# Nanobody replacements at a helical site on a PadR domain

The site posed a problem of mixed chemistry. Its helices presented leucines and aromatic rings among basic and acidic side chains, so a binder had to cover nonpolar surface without burying unpaired charges. The target was a PadR N-terminal domain-containing transcription regulator, and the binder was a nanobody, numbered sequentially along its chain. All structures were computed, and whether a change raised, lowered or preserved binding was likewise judged by computation, without measurement.

Target sequence: MNIQFKKGVLNLCVLVLLDQKDRYGYELVQKISDQILISEGSVYPLLRRLTKEGYFTTYLQESTEGPSRKYYKLTDLGRTYLQEQLNEWKSFTNGVNTLIEESVKDDGTTISK

Starting nanobody: EVQLVESGGGLVQPGGSLRLSCAASDYLSNFYFMGWYRQAPGKGREFVAAISSSGIIHYADSVKGRFTISRDNSKNTVYLQMNSLRAEDTAVYYCAAPERFSGGDLYWGQGTQVTVSS

Predicted structure:
């Protein structure tokens, strides 16, 4: 997978998950890993960079089961960035899926109406 | 290659005003947003303000009410009007923008110095 494509996908995944609720770093790693093969080494540098760029703020929250956890919270700039990327992703994937469907139909697959 | 060129910095007294400009070598619509960041001596870069391609505007709390971001799409230029300047606003101001589908990395200008001093 192209390294720039992979970075763009991971950006989007992290932003989507933080739009749902504030999360700590390991939770983000686990939720992304449930869907996509990745390493912890890919996610934490991204979280640090996106925080420095103003897309996240962080806070510590006490845990009943261990030391405090560092939570990430999406900023308003981060939400705008997410919305722009979602719109672009949806347009891109719709275009690609259309071409794939045209190829499948030409390969003798029953045409649906 | 995208280039961002800042201008308008200078020396100003507390309470004064400056207007920064950032000229892009490409259409503003090719970026998710255009933003201003600043770096004071001995500190990291911090977010100041941004305007998205759709016109949504964001400010850092420290500048809200004093700074105004705007744009002129026909000139591929973004502006930062800075009013009621304080000594704490002294920094190098950078224009930055994330190109669409480029992995989220920011393109940075070279910066323009703003100094607020008596």
């Amino acid at each position: 997978m192209n390294i720039q494509f992979k970075k763009g996908v991971l950006n989007l995944c992290v932003l989507v998950l933080l739009d749902q609720k504030d999360r700590y770093g390991y939770e983000l790693v686990q939720k992304i890993s449930d869907q996509i093969l990745i390493s912890e080494g890919s996610v934490y540098p991204l979280l640090r960079r996106l925080t420095k760029e103003g897309y996240f703020t962080t806070y510590l929250q006490e845990s009943t089961e261990g030391p405090s956890r560092k939570y990430y919270k999406l900023t308003d700039l981060g939400r705008t960035y997410l919305q722009e990327q979602l719109n672009e992703w949806k347009s891109f994937t719709n275009g690609v899926n259309t071409l794939i469907e045209e190829s499948v139909k030409d390969d003798g697959t029953t045409i649906s109406k | 290659e995208v280039q961002l060129v800042e201008s308008g910095g200078g020396l100003v007294q507390p309470g004064g005003s400056l207007r920064l400009s950032c000229a892009a070598s490409d259409y503003l619509s090719n970026f998710y947003f255009m933003g201003w960041y600043r770096q004071a001596p001995g500190k990291g870069r911090e977010f100041v303000a941004a305007i998205s391609s759709s016109g949504i505007i964001h400010y850092a709390d420290s500048v809200k009410g004093r700074f105004t971001i705007s744009r002129d799409n026909s000139k591929n230029t973004v502006y930062l009007q800075m009013n009621s300047l304080r000594a704490e606003d002294t920094a190098v101001y950078y224009c930055a923008a994330p190109e669409r589908f480029s992995g989220g990395d920011l393109y940075w200008g070279q910066g323009t110095q703003v100094t607020v001093s008596s």

In the starting model, the binder's CDR1 and CDR2 loops lay along the target helix running from Asp76 to Glu88. CDR3 reached across to target Lys7, Asn11, Arg49 and Glu53. All replacements were in the binder.

## Round 1: p.Phe33Leu + p.Gly103Asp

If p.Phe33Leu + p.Gly103Asp was made, predicted binding was far better than at the start. In CDR1, Phe33 had packed on target Tyr55 and Leu77. The smaller, more flexible leucine lay against Leu77 and Tyr81, and its backbone hydrogen-bonded to Glu84. In CDR3, Asp103 exchanged glycine's backbone bond to target Asn11 for one to Arg49, and also bonded to the Gly8 backbone.

Binder Arg100 gained a salt bridge with target Glu88, while binder Tyr32 lost contact with Tyr81 and Gln85 and its hydrogen bond to Glu88. Neither replacement could be credited alone, and both were carried forward.

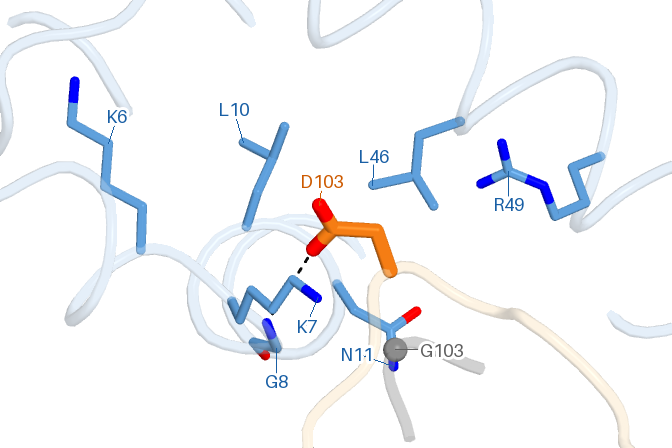
p.Gly103Asp near target Gly8, Asn11 and Arg49, with the old side chain gray, the new one orange and target residues blue. Each close-up shows one of several predicted models, with close polar atoms joined by dashes; only those that persist from model to model count as bonds in the text.

## Round 2: p.Pro98Val + p.Asp105Glu

With p.Pro98Val + p.Asp105Glu, predicted binding weakened sharply relative to the best design so far. In CDR3, Pro98 had rested on target Tyr81 and Asp105 had paired with Arg49. The variant could not be placed reliably. Losing proline's rigidity or lengthening the acid may have unsettled the loop, and the pair was discarded.

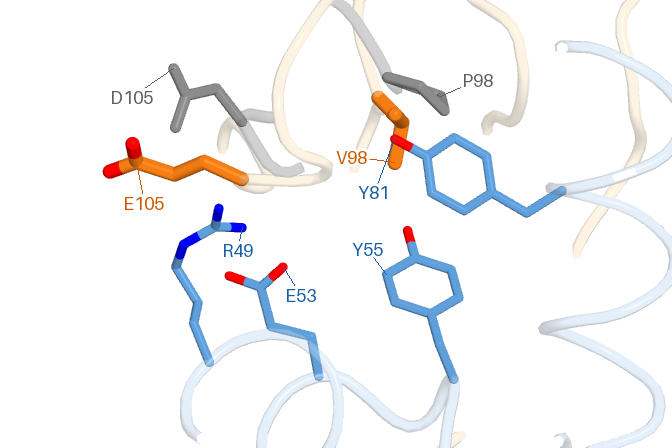
p.Pro98Val + p.Asp105Glu near target Arg49 and Tyr81.

## Round 3: p.Arg100Asn + p.Ser102Pro

p.Arg100Asn + p.Ser102Pro was predicted to weaken binding greatly and was not kept. Neutral Asn100 still touched target Glu88 but could not reproduce arginine's salt bridge. Ser102 had grazed target Gly8 and Asn11, whereas proline packed on Lys6 and made a backbone bond with Gly8. The binder shifted, its Phe101 reaching target Trp89 and its Asp103 losing the bond to Arg49. The new contacts apparently did not repay the polar losses.

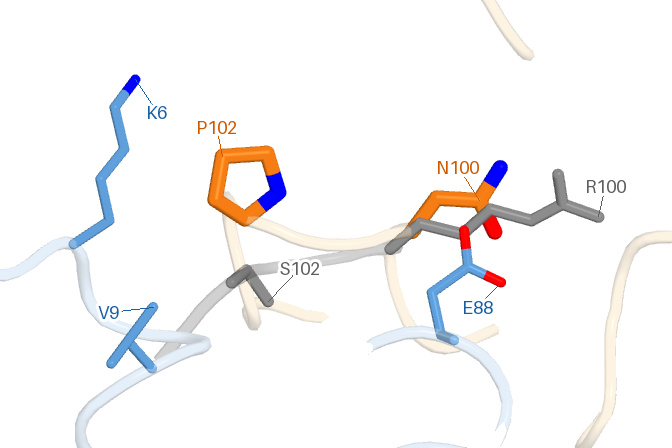
p.Arg100Asn + p.Ser102Pro near target Lys6, Val9 and Glu88, with the old binder laid onto the new pose.

## Round 4: p.Ser52Asp + p.Gly104Arg

Benchmarked against the best design so far, the p.Ser52Asp + p.Gly104Arg variant ranked far lower for predicted binding and was dropped. No dependable complex emerged. Ser52 in CDR2 had brushed target Thr80 and Glu84, so aspartate risked acid-to-acid repulsion. Gly104 in CDR3 had lain amid target Asn11, Leu46, Arg49, Leu50, Glu53 and Tyr81, probably leaving little room for arginine.

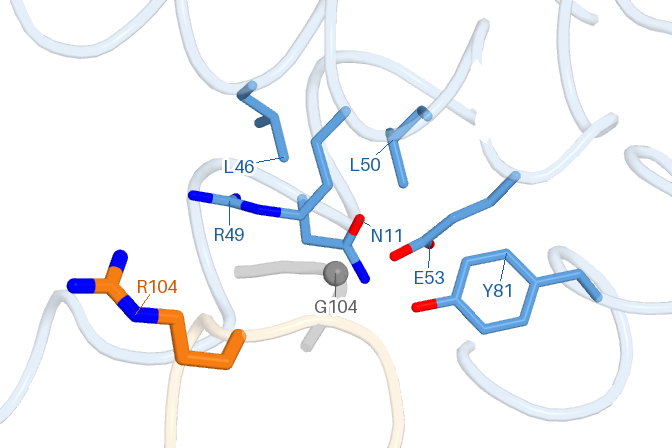
p.Gly104Arg, laid onto the earlier pose, among target Asn11, Leu46, Arg49, Leu50, Glu53 and Tyr81.

## Round 5: p.Ile56Gln + p.Pro98Met

If p.Ile56Gln + p.Pro98Met was made, binding was expected to be much poorer. Ile56 in CDR2 had only skimmed target Thr80, while Pro98 had sat against Tyr81. The variant's position was uncertain, and it was set aside. A flexible methionine may have been a poor substitute for the compact proline ring, although glutamine could also have contributed.

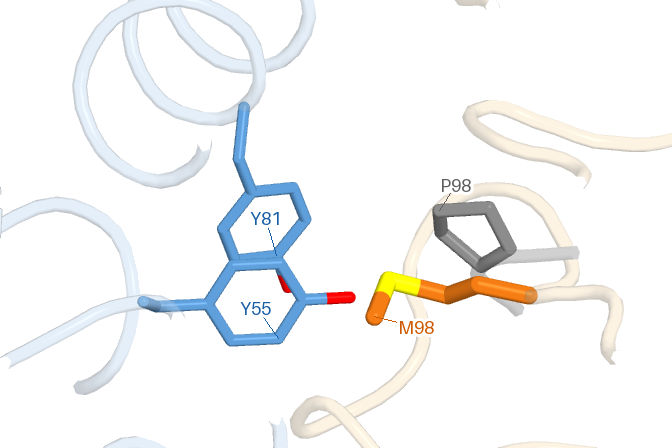
p.Pro98Met near target Tyr55 and Tyr81.

## Round 6: p.Ser53Asn + p.Ile56Leu

With p.Ser53Asn + p.Ile56Leu, modelled binding fell steeply, and neither CDR2 replacement was kept. Asn53 lost serine's marginal contact with target Glu84, and Leu56 grazed Thr80 as isoleucine had. Binder Ser102 gained a backbone bond to target Asn11. These small differences did not explain so large a decline.

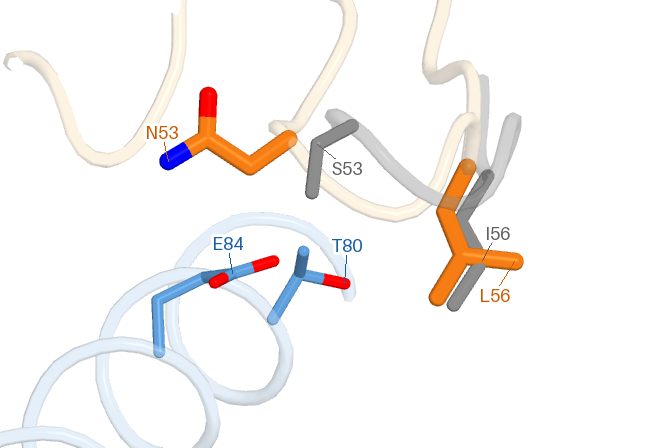
p.Ser53Asn + p.Ile56Leu near target Thr80 and Glu84.

## Round 7: p.Ser52Asp + p.Gly104Pro

p.Ser52Asp + p.Gly104Pro was predicted to reduce binding severely and was discarded. No credible pose was found. Proline restricts the backbone and adds a ring, both plausible liabilities where glycine had fitted between target Asn11, Arg49 and Tyr81. Asp52 again introduced an acid near target Glu84, so the cause remained ambiguous.

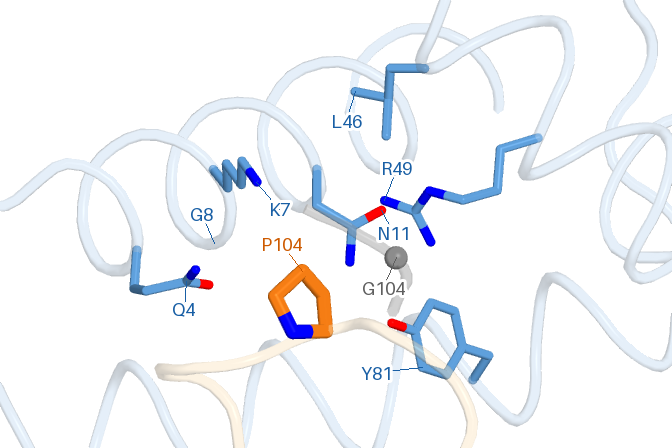
p.Gly104Pro near target Asn11, Leu46, Arg49 and Tyr81.

## Round 8: p.His58Lys + p.Asp103Asn

Against the best design so far, the p.His58Lys + p.Asp103Asn variant ranked much lower for predicted binding and was dropped. His58 in CDR2 had packed on target Asp76, Leu77 and Thr80 and hydrogen-bonded to Thr80. Asp103 had bonded to Gly8 and Arg49. With no reliable model of the new complex, one plausible inference was that lysine could not reproduce the ring's combined packing and bonding.

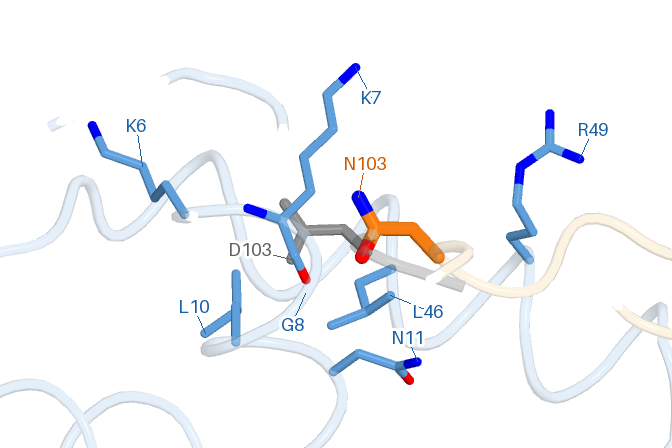
p.Asp103Asn near target Lys7, Gly8, Asn11 and Arg49.

## Round 9: p.Tyr32Ser + p.Leu106Asp

If p.Tyr32Ser + p.Leu106Asp was made, binding was likely to be far poorer by prediction, and the pair was not kept. Ser32 retained tyrosine's contact with target Glu84. Leu106 in CDR3 had packed on target Glu53, and aspartate put a like charge beside that acid while pairing with Arg49. The binder moved, and both its Asp103 backbone bond and its Asp105 salt bridge to Arg49 disappeared. The new ion pair thus seemed to displace existing interactions.

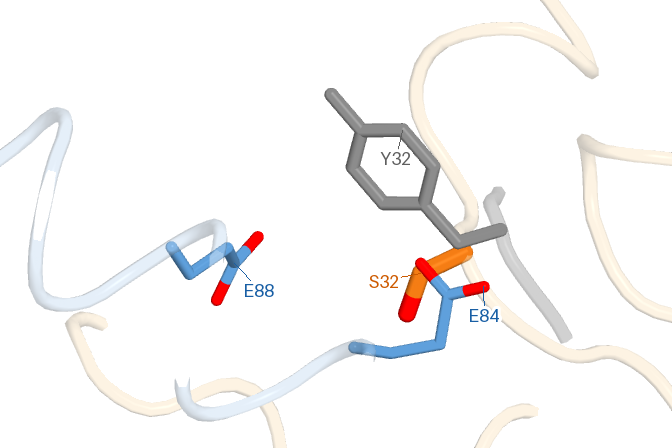
p.Tyr32Ser near target Glu84 and Glu88.

## Round 10: p.Ser52Arg + p.Gly104Ala

With p.Ser52Arg + p.Gly104Ala, predicted binding dropped heavily, and the variant was discarded without a trustworthy pose. Arginine could in principle complement target Glu84 but was much bulkier than Ser52. Alanine added only a methyl group near target Arg49 and Tyr81. Either might have crowded the interface.

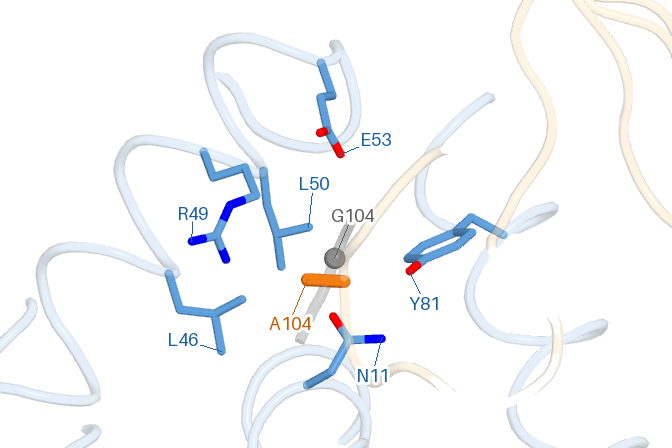
p.Gly104Ala, laid onto the earlier pose, near target Leu46, Arg49, Leu50 and Tyr81.

## Round 11: p.Phe101Ala + p.Gly104Ala

p.Phe101Ala + p.Gly104Ala was computed to weaken binding greatly and was dropped. The binder had no well-defined placement. Its CDR3 residue Phe101 had packed on target Phe92, so the pair removed an aromatic contact while adding bulk at the enclosed position 104. Both were plausible costs.

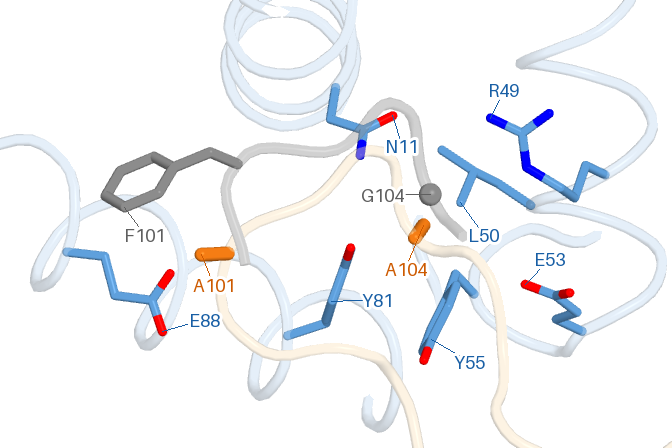
p.Phe101Ala + p.Gly104Ala near target Arg49, Tyr81 and Glu88.

## Round 12: p.Phe101Gly + p.Gly104Ser

Compared with the best design so far, the p.Phe101Gly + p.Gly104Ser variant ranked far lower for predicted binding and was set aside. The complex was again unresolved. Glycine offered no side chain to target Phe92, and serine's hydroxyl brought no evident rescue at position 104. Replacements there had fared poorly with different partners, suggesting a need for glycine's small size or backbone freedom.

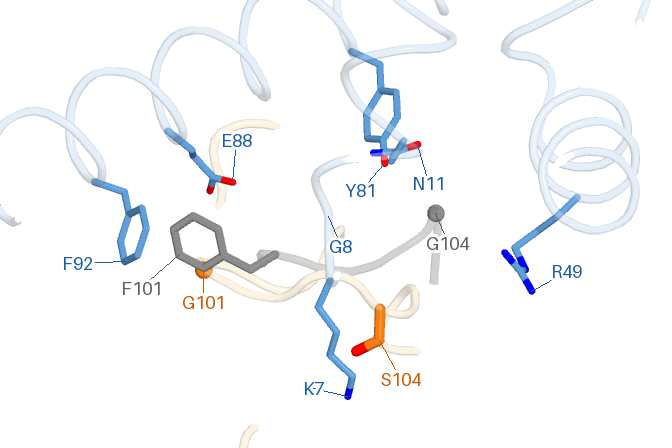
p.Phe101Gly + p.Gly104Ser, laid onto the earlier pose, near target Arg49, Tyr81 and Phe92.

## Round 13: p.Met34Ile + p.Asp103Gly

If p.Met34Ile + p.Asp103Gly was made, binding was expected to be better, and both replacements were carried forward. Neither methionine nor isoleucine at CDR1 position 34 touched the target consistently, so any effect there was probably indirect. The restored Gly103 gave up the bonds to target Gly8 and Arg49, making only light contact with them and with Lys7, Asn11 and Leu46.

Binder Tyr32 regained its packing on target Tyr81 and Gln85 and its hydrogen bond to Glu88, while binder Arg100 stopped packing on Glu88. Better seating of Tyr32 may have outweighed the losses. Asp103 was evidently dispensable in this setting.

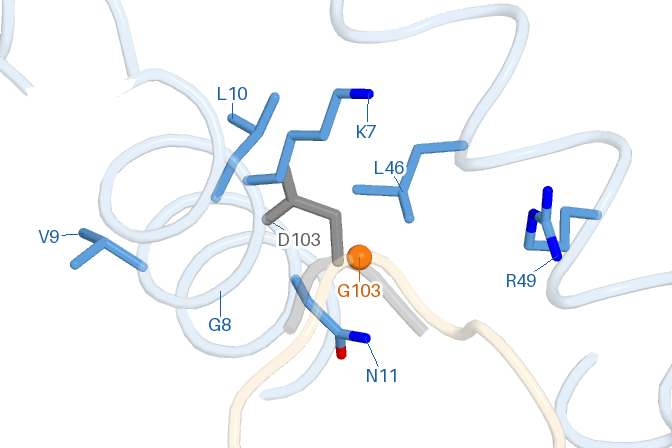
p.Asp103Gly near target Lys7, Gly8, Asn11, Leu46 and Arg49.

## Round 14: p.Tyr32Trp + p.Ile56Thr

With p.Tyr32Trp + p.Ile56Thr, predicted binding fell far below that of the best design so far, from round 13. Trp32 preserved tyrosine's packing on target Tyr81, Glu84, Gln85 and Glu88, along with a hydrogen bond to Glu88. Thr56 engaged target Thr80 more closely than isoleucine had. The contacts did not account for the decline, and the pair was discarded.

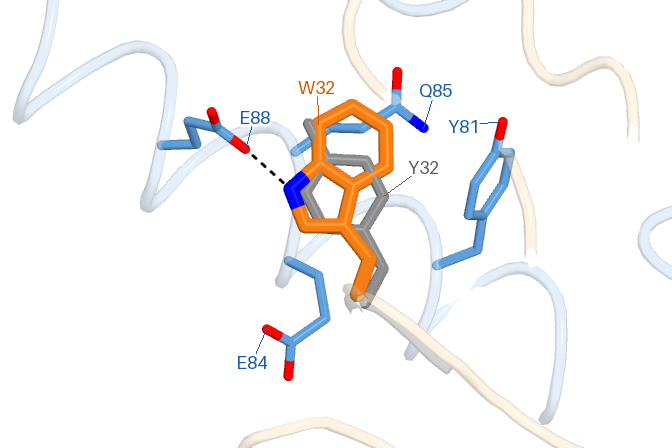
p.Tyr32Trp near target Tyr81, Glu84, Gln85 and Glu88.

## Round 15: p.Pro98Val + p.Gly103Asp

p.Pro98Val + p.Gly103Asp was predicted to weaken binding substantially and was not kept. Valine packed on target Tyr81 as proline had, and Asp103 recovered its backbone bond to Arg49. Binder Ser52 and Ser54 gained hydrogen bonds to target Glu84. The added bonds left the outcome unexplained, although a less favorable CDR3 conformation was possible.

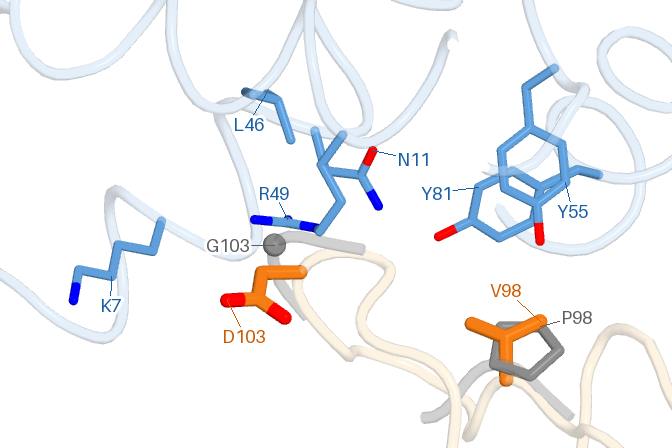
p.Pro98Val + p.Gly103Asp near target Asn11, Arg49 and Tyr81.

## Round 16: p.Gly103Asp + p.Asp105Glu

Benchmarked against the best design so far, the p.Gly103Asp + p.Asp105Glu variant ranked far lower for predicted binding and was dropped. Both acids packed on target Arg49 and formed salt bridges with it, where Asp105 alone had supplied one. Binder Phe101 reached target Phe92, but framework Tyr37 lost its packing on target Glu53. Two acids sharing one arginine may have repelled each other or cost too much to bury.

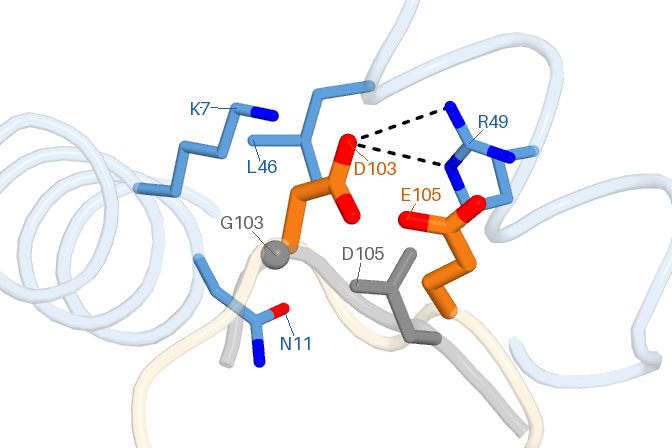
p.Gly103Asp + p.Asp105Glu near target Lys7 and Arg49.

## Round 17: p.Pro98Val + p.Asp105Glu

If p.Pro98Val + p.Asp105Glu was made in the design now carrying Ile34 and Gly103, predicted binding was poorer, and the pair was again discarded. Val98 kept the contact with target Tyr81, while the longer Glu105 packed on Arg49 without aspartate's salt bridge. Binder Ser52 and Ser54 bonded to target Glu84, but binder Tyr32 lost its bond to Glu88 and Phe101 left target Trp89. These losses plausibly outweighed the gains.

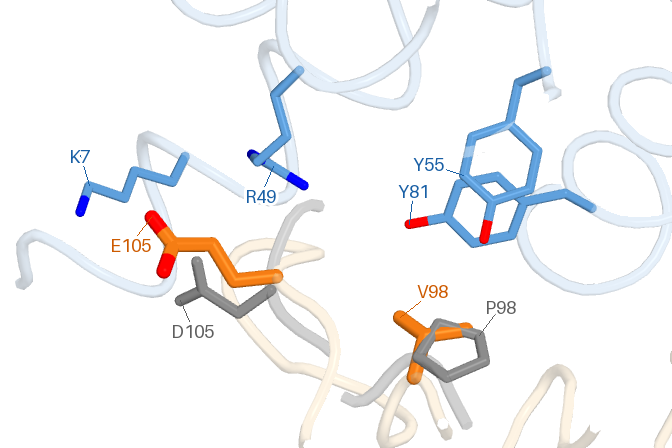
p.Pro98Val + p.Asp105Glu near target Arg49 and Tyr81.

## The resulting design and what the target favored

The best design overall came from round 13 and differed from the start by p.Phe33Leu + p.Met34Ile. Its predicted binding was far better than the starting nanobody's, and its interface was modelled with moderate confidence.

Final nanobody: EVQLVESGGGLVQPGGSLRLSCAASDYLSNFYLIGWYRQAPGKGREFVAAISSSGIIHYADSVKGRFTISRDNSKNTVYLQMNSLRAEDTAVYYCAAPERFSGGDLYWGQGTQVTVSS

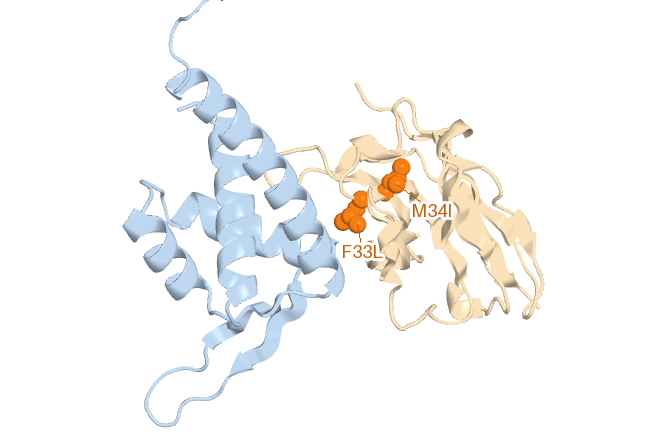
The final complex, with the target pale blue, the binder pale orange and side chains that differ from the start as orange spheres.

The predictions favored nonpolar and aromatic side chains over the target's hydrophobic patches. Binder Leu33 covered target Tyr55, Leu77 and Tyr81, supported by Phe47 on Leu77 and Pro98 on Tyr81. Binder Tyr32 lay along the helix from Tyr81 to Glu88, and Phe101 packed on target Phe5, Gly8 and Trp89.

They also favored specific polar pairings: binder Asp105 with target Arg49, binder Arg100 and Tyr32 with Glu88, binder His58 with Thr80, and binder Ser53 with Glu84. At target Glu53, binder Tyr37 bonded to the backbone and uncharged Leu106 packed alongside.

The predictions argued against any of the side chains tried at binder position 104, losing the rings at 98 and 101, lengthening Asp105, and adding acids beside target glutamates or around an already paired Arg49. Because replacements were always paired, these preferences remained inferences, and extra contacts alone were a poor guide to predicted binding.